# A minibinder interface with a Fervidobacterium archease

The target was an archease domain-containing protein from Fervidobacterium thailandense: MFKDISHTADLAYEVVCRDGEELLKDVIEIVRTHTEFQEEAVRGKNGAKVQKSKRKCYNKLRNLDNVDEDLLFDIVNEIILIIDTGYFPTKVEGTCVYFESRKAVCRLKALTYHMLTIEKEGDNFRIRMVFDV

The starting design was a 92-residue minibinder: SEEERRLRREFLEAFDEALEELLEELVDPNASGDPVEIRIELPLEDEVSTYTIEYRGGRGYSDEEVARIIDEFAEDAIEFMRDELEEVRRRQ

This is the structural model for those sequences.
């Protein structure tokens, strides 16, 4: 008695960027494209407005020459995990990602190691990413 | 863990400061009415999580209203810390 456990609706992207800031901006846009939002920020009682936010800095992305597939895997999957905990990325500045509290469902479950590459092409880097959905 | 204990201590210090600031704003019977932002930051290496409450001052709250607002703030802020510490543990 056997069951086919290989069922994926993979999404593949190719990113061309000059630096870590551009990489993060492209990753955020990929994530946004596959995200459905469920509610807006909630106002507190008595006229108070409550906001939760998070800033995560990825200083190792400052020089893409030193970035390998393991680092890419860890960073992108951490961003996906942070989104799953209720924080959505709204801005990138340098190699820091800014998240705001917002409930959302992202269809990207994880970045996989499948065909994951980062290659230097002149002044640019070409990155292939395959996401499991 | 040692990291978790340090983060909890830093949160409590920031929470105490924020609570003092919030209380001062709430008990001022002559507050200008200008909005006040109270912020708690929870730093961890390359990550900073922030809880922000924007309070509209200048209402002259009763003691009962002040107590209620403080209780709500404390409950929300502690829940924020608990959630963030649990998330940090899960990602390690």
């Amino acid at each position: 008695m056997f069951k086919d456990i290989s069922h994926t609706a993979d999404l593949a992207y190719e990113v061309v960027c000059r630096d870590g800031e551009e990489l993060l901006k492209d990753v955020i846009e990929i994530v946004r494209t596959h995200t459905e939002f469920q509610e807006e920020a909630v106002r507190g009682k008595n006229g108070a407005k409550v906001q939760k936010s998070k800033r995560k800095c990825y200083n190792k992305l400052r020089n893409l020459d030193n970035v390998d597939e393991d680092l890419l895997f860890d960073i992108v999957n951490e961003i996906i995990l942070i989104i799953d905990t209720g924080y959505f990325p709204t801005k990138v500045e340098g190699t820091c990602v800014y998240f705001e509290s917002r409930k959302a469902v992202c269809r990207l479950k994880a970045l996989t190691y499948h065909m994951l590459t980062i290659e230097k092409e002149g002044d640019n880097f070409r990155i292939r990413m395959v996401f499991d959905v | 863990s040692e990291e978790e204990r340090r983060l909890r201590r830093e949160f409590l210090e920031a929470f105490d400061e924020a609570l003092e600031e919030l209380l001062e704003e709430l008990v001022d019977p002559n507050a200008s009415g200008d909005p006040v932002e109270i912020r708690i930051e929870l730093p961890l290496e390359d990550e900073v999580s922030t809880y922000t409450i924007e309070y509209r001052g200048g209402r002259g709250y009763s003691d009962e209203e002040v107590a209620r607002i403080i209780d709500e703030f404390a409950e929300d802020a502690i829940e924020f810390m608990r959630d963030e510490l649990e998330e940090v543990r899960r990602r390690q």

The site centred on a lysine-rich target strand, A48 to C57, and the loop before it, with target Y87 and a helix bearing E78, L81 and T85 nearby. The binder's second strand paired with the target strand through backbone hydrogen bonds, and its second helix lay alongside. Nothing was measured; all structures and outcomes were computed. Each trial mutated the template, meaning the best design up to that point. Mutations always refer to the binder.

## The paired strand and the lysine-facing helix

Trial 1 made E84R, replacing a helix glutamate that formed a salt bridge with target K54. This binder was predicted to fall far short of the template, and its position on the target was uncertain. Charge reversal probably turned attraction to the lysine into repulsion.

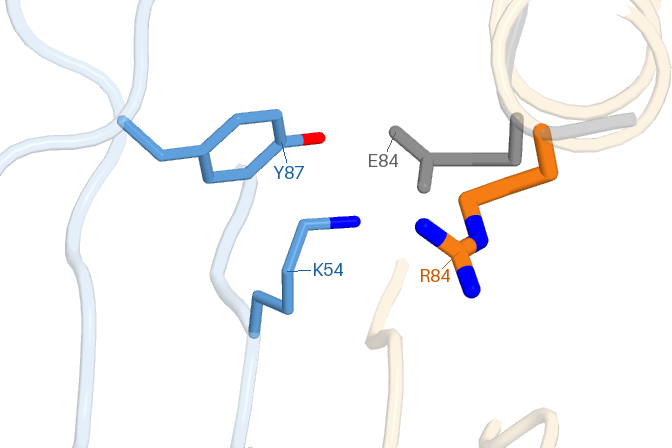
E84R overlaid on the template's pose, with the old side chain gray, the new one orange, and target K54 and Y87 blue. The close-ups each come from a single predicted structure, whose polar contacts are dashed; the discussion ignores those that don't recur across predictions.

Trial 2, E54M+E87D, changed a strand residue whose backbone bonded to target K49 and a helix residue salt-bridged to target K54. The computed verdict was a large loss, without a reliable binding mode. Removing one acid or shortening the other might have weakened attraction to the basic site.

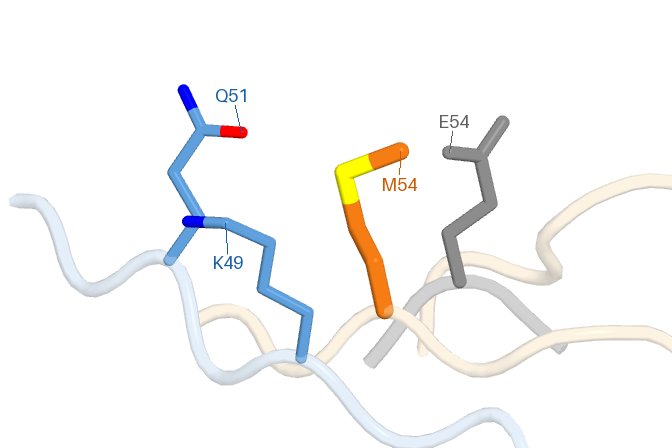
E54M beside target K49 and Q51.

Trial 3, V48R+E54D, altered residues paired through their backbones with target R55 and K49, respectively. The predicted consequence for complex formation was a large loss, and no dependable arrangement emerged. An arginine beside target R55 may have been repelled, although neither mutation was tested alone.

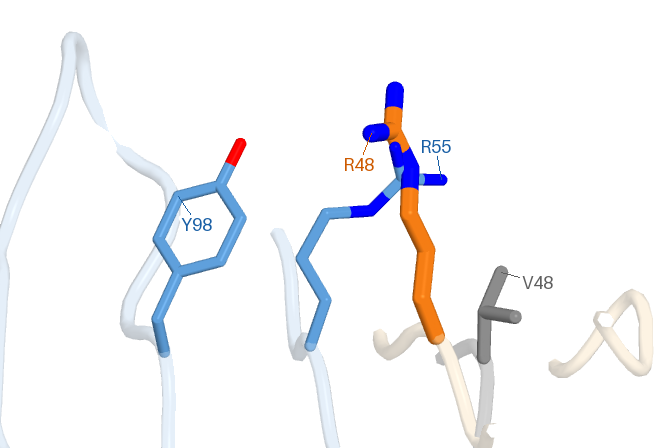
V48R overlaid on the template's pose, near target R55 and Y98.

Trial 4 combined D46Q+F80E. Binder D46 had bonded to the backbone of target C57, and binder F80 had rested against target K52. In the template, the pair shifted predicted binding sharply for the worse, leaving the complex poorly defined. Lost loop charge or lost aromatic packing could have been responsible.

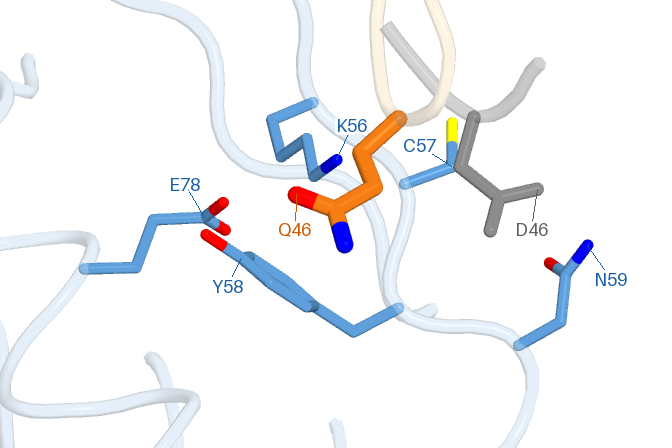
D46Q overlaid on the template's pose, near target K56, C57 and Y58.

Trial 5 made E54F alone, at the backbone partner of target K49. Following this mutation, predicted binding was greatly reduced, and the binder could not be placed reliably. Phenylalanine can make the same backbone bonds, so the glutamate's charge or polarity probably mattered as well.

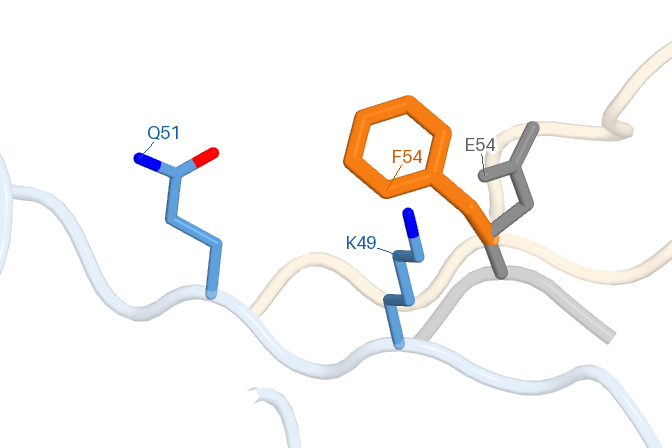
E54F beside target K49 and Q51.

Trial 6, E72Q+E87R, replaced helix glutamates that respectively touched target K45 and salt-bridged target K54. With both mutations in place, modelled engagement was far worse than the template's and had no clear geometry. A more positive helix plausibly suited these lysines poorly.

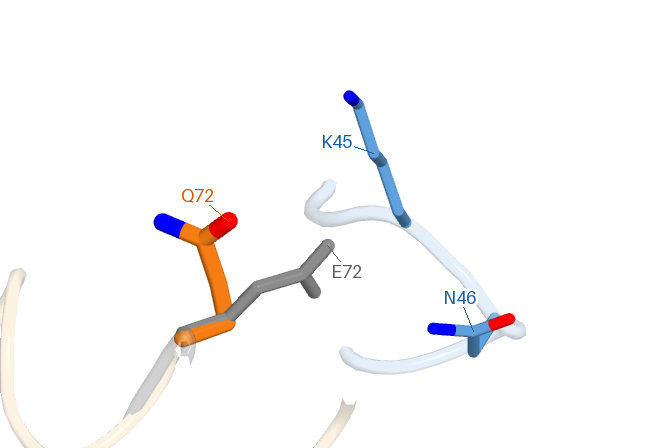
E72Q overlaid on the template's pose, near target K45 and N46.

Trial 7 combined E47K+V48Q. Binder E47 had salt-bridged target K54 and K56, while binder V48 paired with the backbone of target R55. The variant was predicted to underperform the template, and its placement was unresolved. Putting a lysine between two others was a likely cost, though V48Q may have contributed.

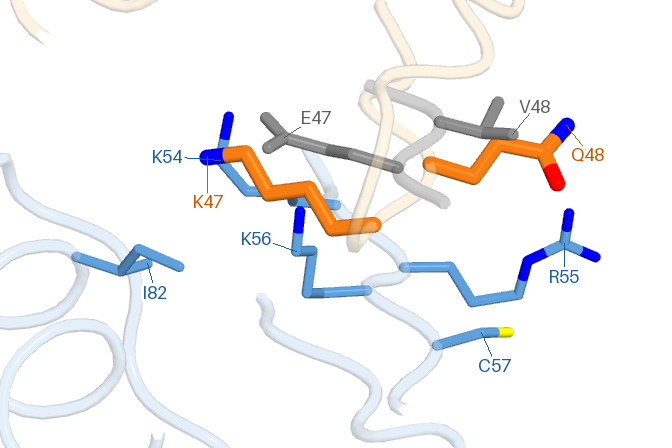
E47K+V48Q overlaid on the template's pose, near target K54, R55 and K56.

Trial 8, Y51E+E84Y, replaced a tyrosine lying against target V50 and K52 and a glutamate bridged to target K54. The verdict was a predicted loss, with no trustworthy complex to inspect. Losing either the ring's packing or the salt bridge could account for it. The starting design remained the template.

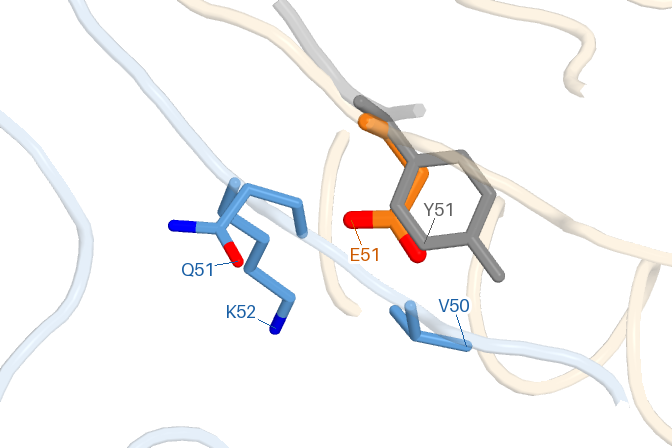
Y51E overlaid on the template's pose, near target V50, Q51 and K52.

## Packing around target A48 and V50, and outlying positions

Trial 9 made F73L in the second helix, where the phenylalanine had no consistent target contact. Placed in the template, it shifted predicted binding strongly for the better and was carried forward. The leucine only grazed target A48 and V50, and binder I53 lost its packing against them. However, binder Y55 now touched target G47, binder R56 bonded to that glycine's backbone, and binder E84 met target Y87. The smaller side chain probably acted indirectly, letting neighbouring parts of the interface settle.

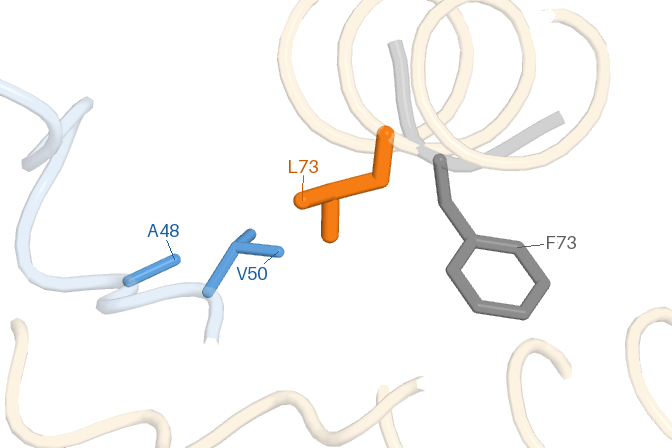
F73L beside target A48 and V50.

Trial 10, D76S+F80Y, changed two partners of target K52, an aspartate salt-bridged to it and a ring resting on it. Afterwards, predicted binding was greatly reduced. Binder Y80 still touched the lysine, but the serine merely brushed target V50. Binder E47, Y51 and E84 also lost packing against target K54, K52 and Y87, respectively. The missing salt bridge was a plausible cause, inseparable here from the ring's added hydroxyl.

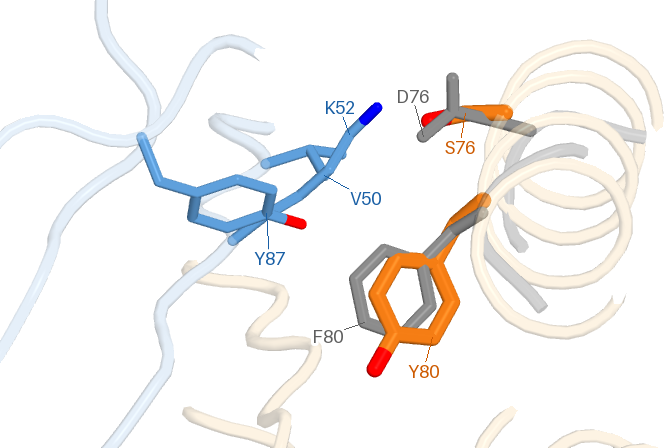
D76S+F80Y beside target V50, K52 and Y87.

Trial 11 combined I53M+R91W. Binder I53 had lightly touched target A48, K49 and V50, and binder R91 lay near the like charges of target K54 and K56. With this pair, the target was predicted to be engaged far worse than by the template, in no dependable orientation. Any relief of repulsion was apparently outweighed, perhaps by tryptophan's bulk or the loss of a strand-favoring isoleucine.

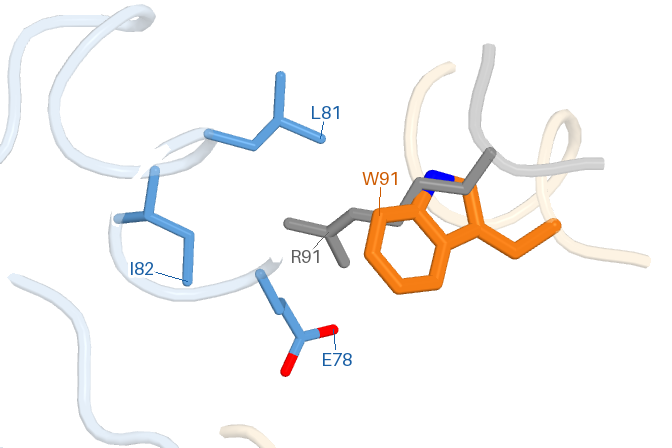
R91W beside target E78, L81 and I82.

Trial 12 made L7F in the first helix, at a position without persistent target contact. This binder underperformed the template in the prediction. The phenylalanine likewise made no lasting contact, while binder D46 gained a salt bridge to target K56. The contacts did not explain the loss.

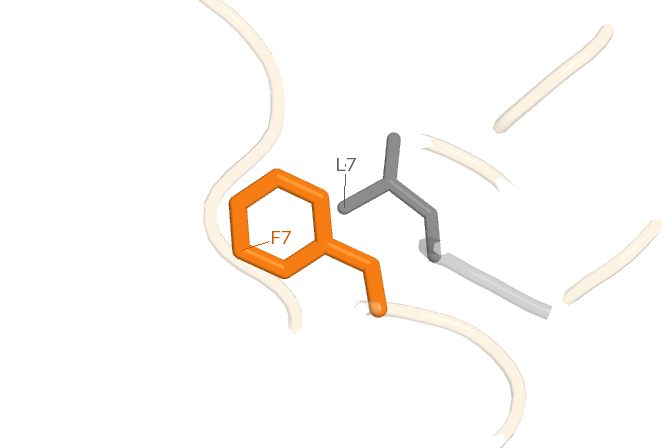
L7F, with no target residue close enough to be drawn.

Trial 13, I53N, replaced only the isoleucine that skimmed target A48, K49 and V50. The computed verdict was a large loss, and the binding mode became uncertain. Given such light target contact, the branched hydrophobic side chain may have served mainly to support the binder's own strand, which would also fit the I53M+R91W result.

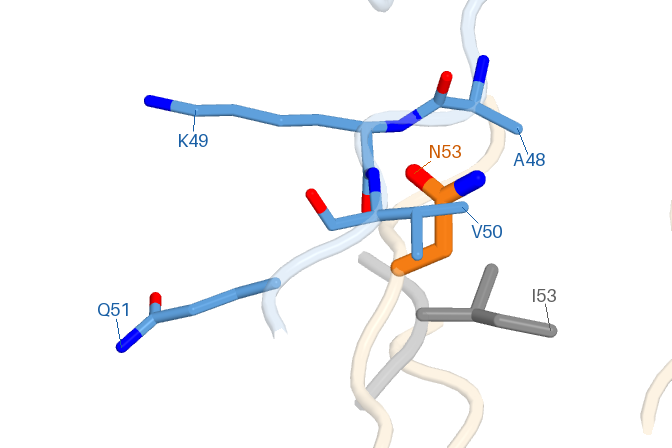
I53N overlaid on the template's pose, near target A48, K49 and V50.

## The strand opposite target S53 to R55

Trial 14, V48T+T50F, changed the backbone partners of target R55 and S53, respectively. The verdict was a predicted gain, and this variant became the template. Both backbone pairings persisted. The new threonine added a hydrogen bond to target R55, and the ring lay across target S53, K54 and R55. Binder D46 and E47 formed salt bridges with target K56, and binder Y61 replaced Y55 against target G47. The new side chains probably reinforced the strand pairing, although their separate shares were unknown.

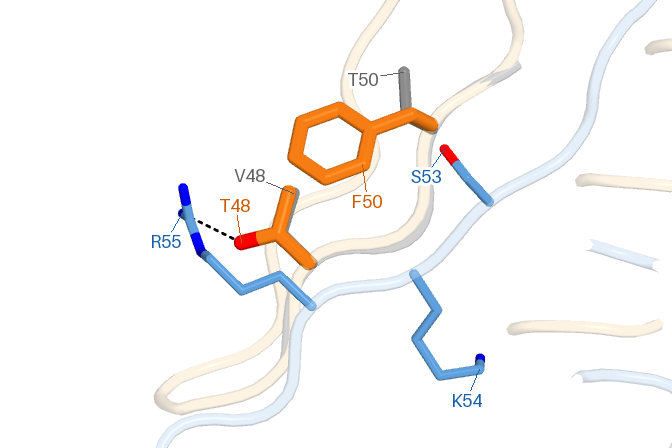
V48T+T50F beside target S53, K54 and R55.

## The second helix and the surroundings of target K54

Trial 15 made L73Y, replacing a leucine that by then packed against target A48. The expected consequence for complex formation was a large loss. The tyrosine contacted target A48 and V50, but binder E72 lost its hydrogen bond to target N46. Since leucine also outperformed phenylalanine, an aromatic ring seemed too bulky here, even when it touched more of the target.

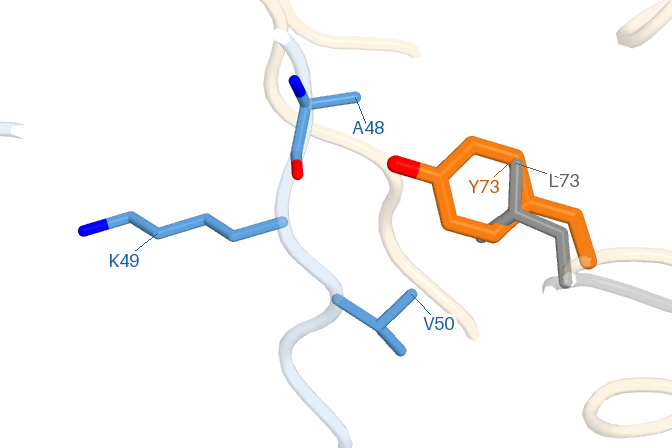
L73Y beside target A48, K49 and V50.

Trial 16 combined E84D+R91Y. Binder E84 had salt-bridged target K54 and both packed against and hydrogen-bonded to target Y87. Binder R91, despite the nearby lysines, had bridged to target E78 and touched target L81. Introduced into the template, the pair shifted modelled binding very unfavorably. The aspartate paired with target K52 instead, and the tyrosine found no stable partner. Binder E47 lost its bridge to target K56, and packing at target G47 and T85 also lapsed. The reach and charge of the original side chains may have held this end of the helix in position.

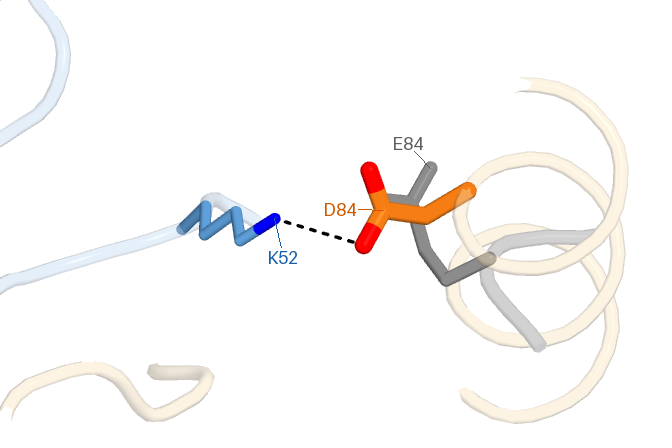
E84D beside target K52, with the template binder overlaid on the new pose.

Trial 17, S49I, replaced a strand serine hydrogen-bonded to target K54. Following the mutation, predicted binding was essentially unaltered, and the template was retained. The isoleucine packed against the same lysine, and the binder shifted. Its D16 and E20 formed salt bridges with target K52 and K45, respectively, and its E24 met target N46. Meanwhile, binder E47 lost its bridge to target K56, and binder Y51 and Y61 lost packing at target V50 and G47. These exchanges apparently cancelled out.

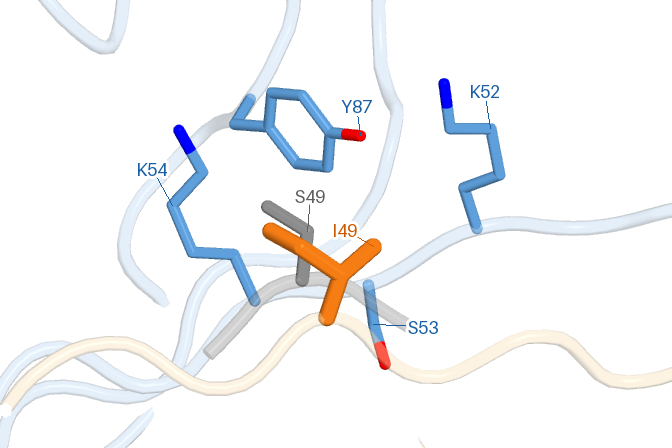
S49I beside target K52, S53, K54 and Y87.

## The interface as a whole

The best design carried V48T+T50F+F73L and was predicted to bind far better than the starting design: SEEERRLRREFLEAFDEALEELLEELVDPNASGDPVEIRIELPLEDETSFYTIEYRGGRGYSDEEVARIIDELAEDAIEFMRDELEEVRRRQ

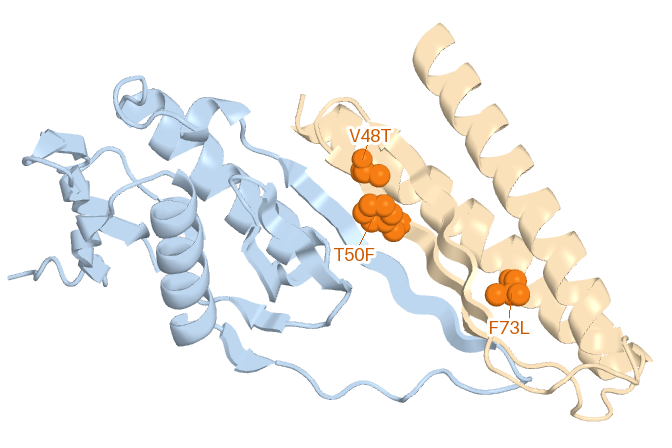
The final complex, with the target pale blue, the binder pale orange, and the V48T, T50F and F73L side chains as orange spheres.

The predictions favored a binder that paired with the target strand through the backbones of positions 46, 48, 50, 52 and 54. Threonine at 48 together with phenylalanine at 50 added side-chain contacts to this pairing. Acids at binder positions 46, 47, 76 and 84 met target K52, K54 and K56, while rings at binder 51 and 80 lay against target K52. Binder E72, E87 and R91 reached the flanking target loop and helix, although most of these positions were tested only in pairs.

Single mutations favored glutamate at binder 54 and 84, isoleucine at 53 and leucine at 73, while 49 accepted serine or isoleucine. The predictions argued against adding positive charge opposite the basic strand, removing or shortening the acids facing it, putting asparagine at 53, and placing aromatic rings at 7, 54 or 73.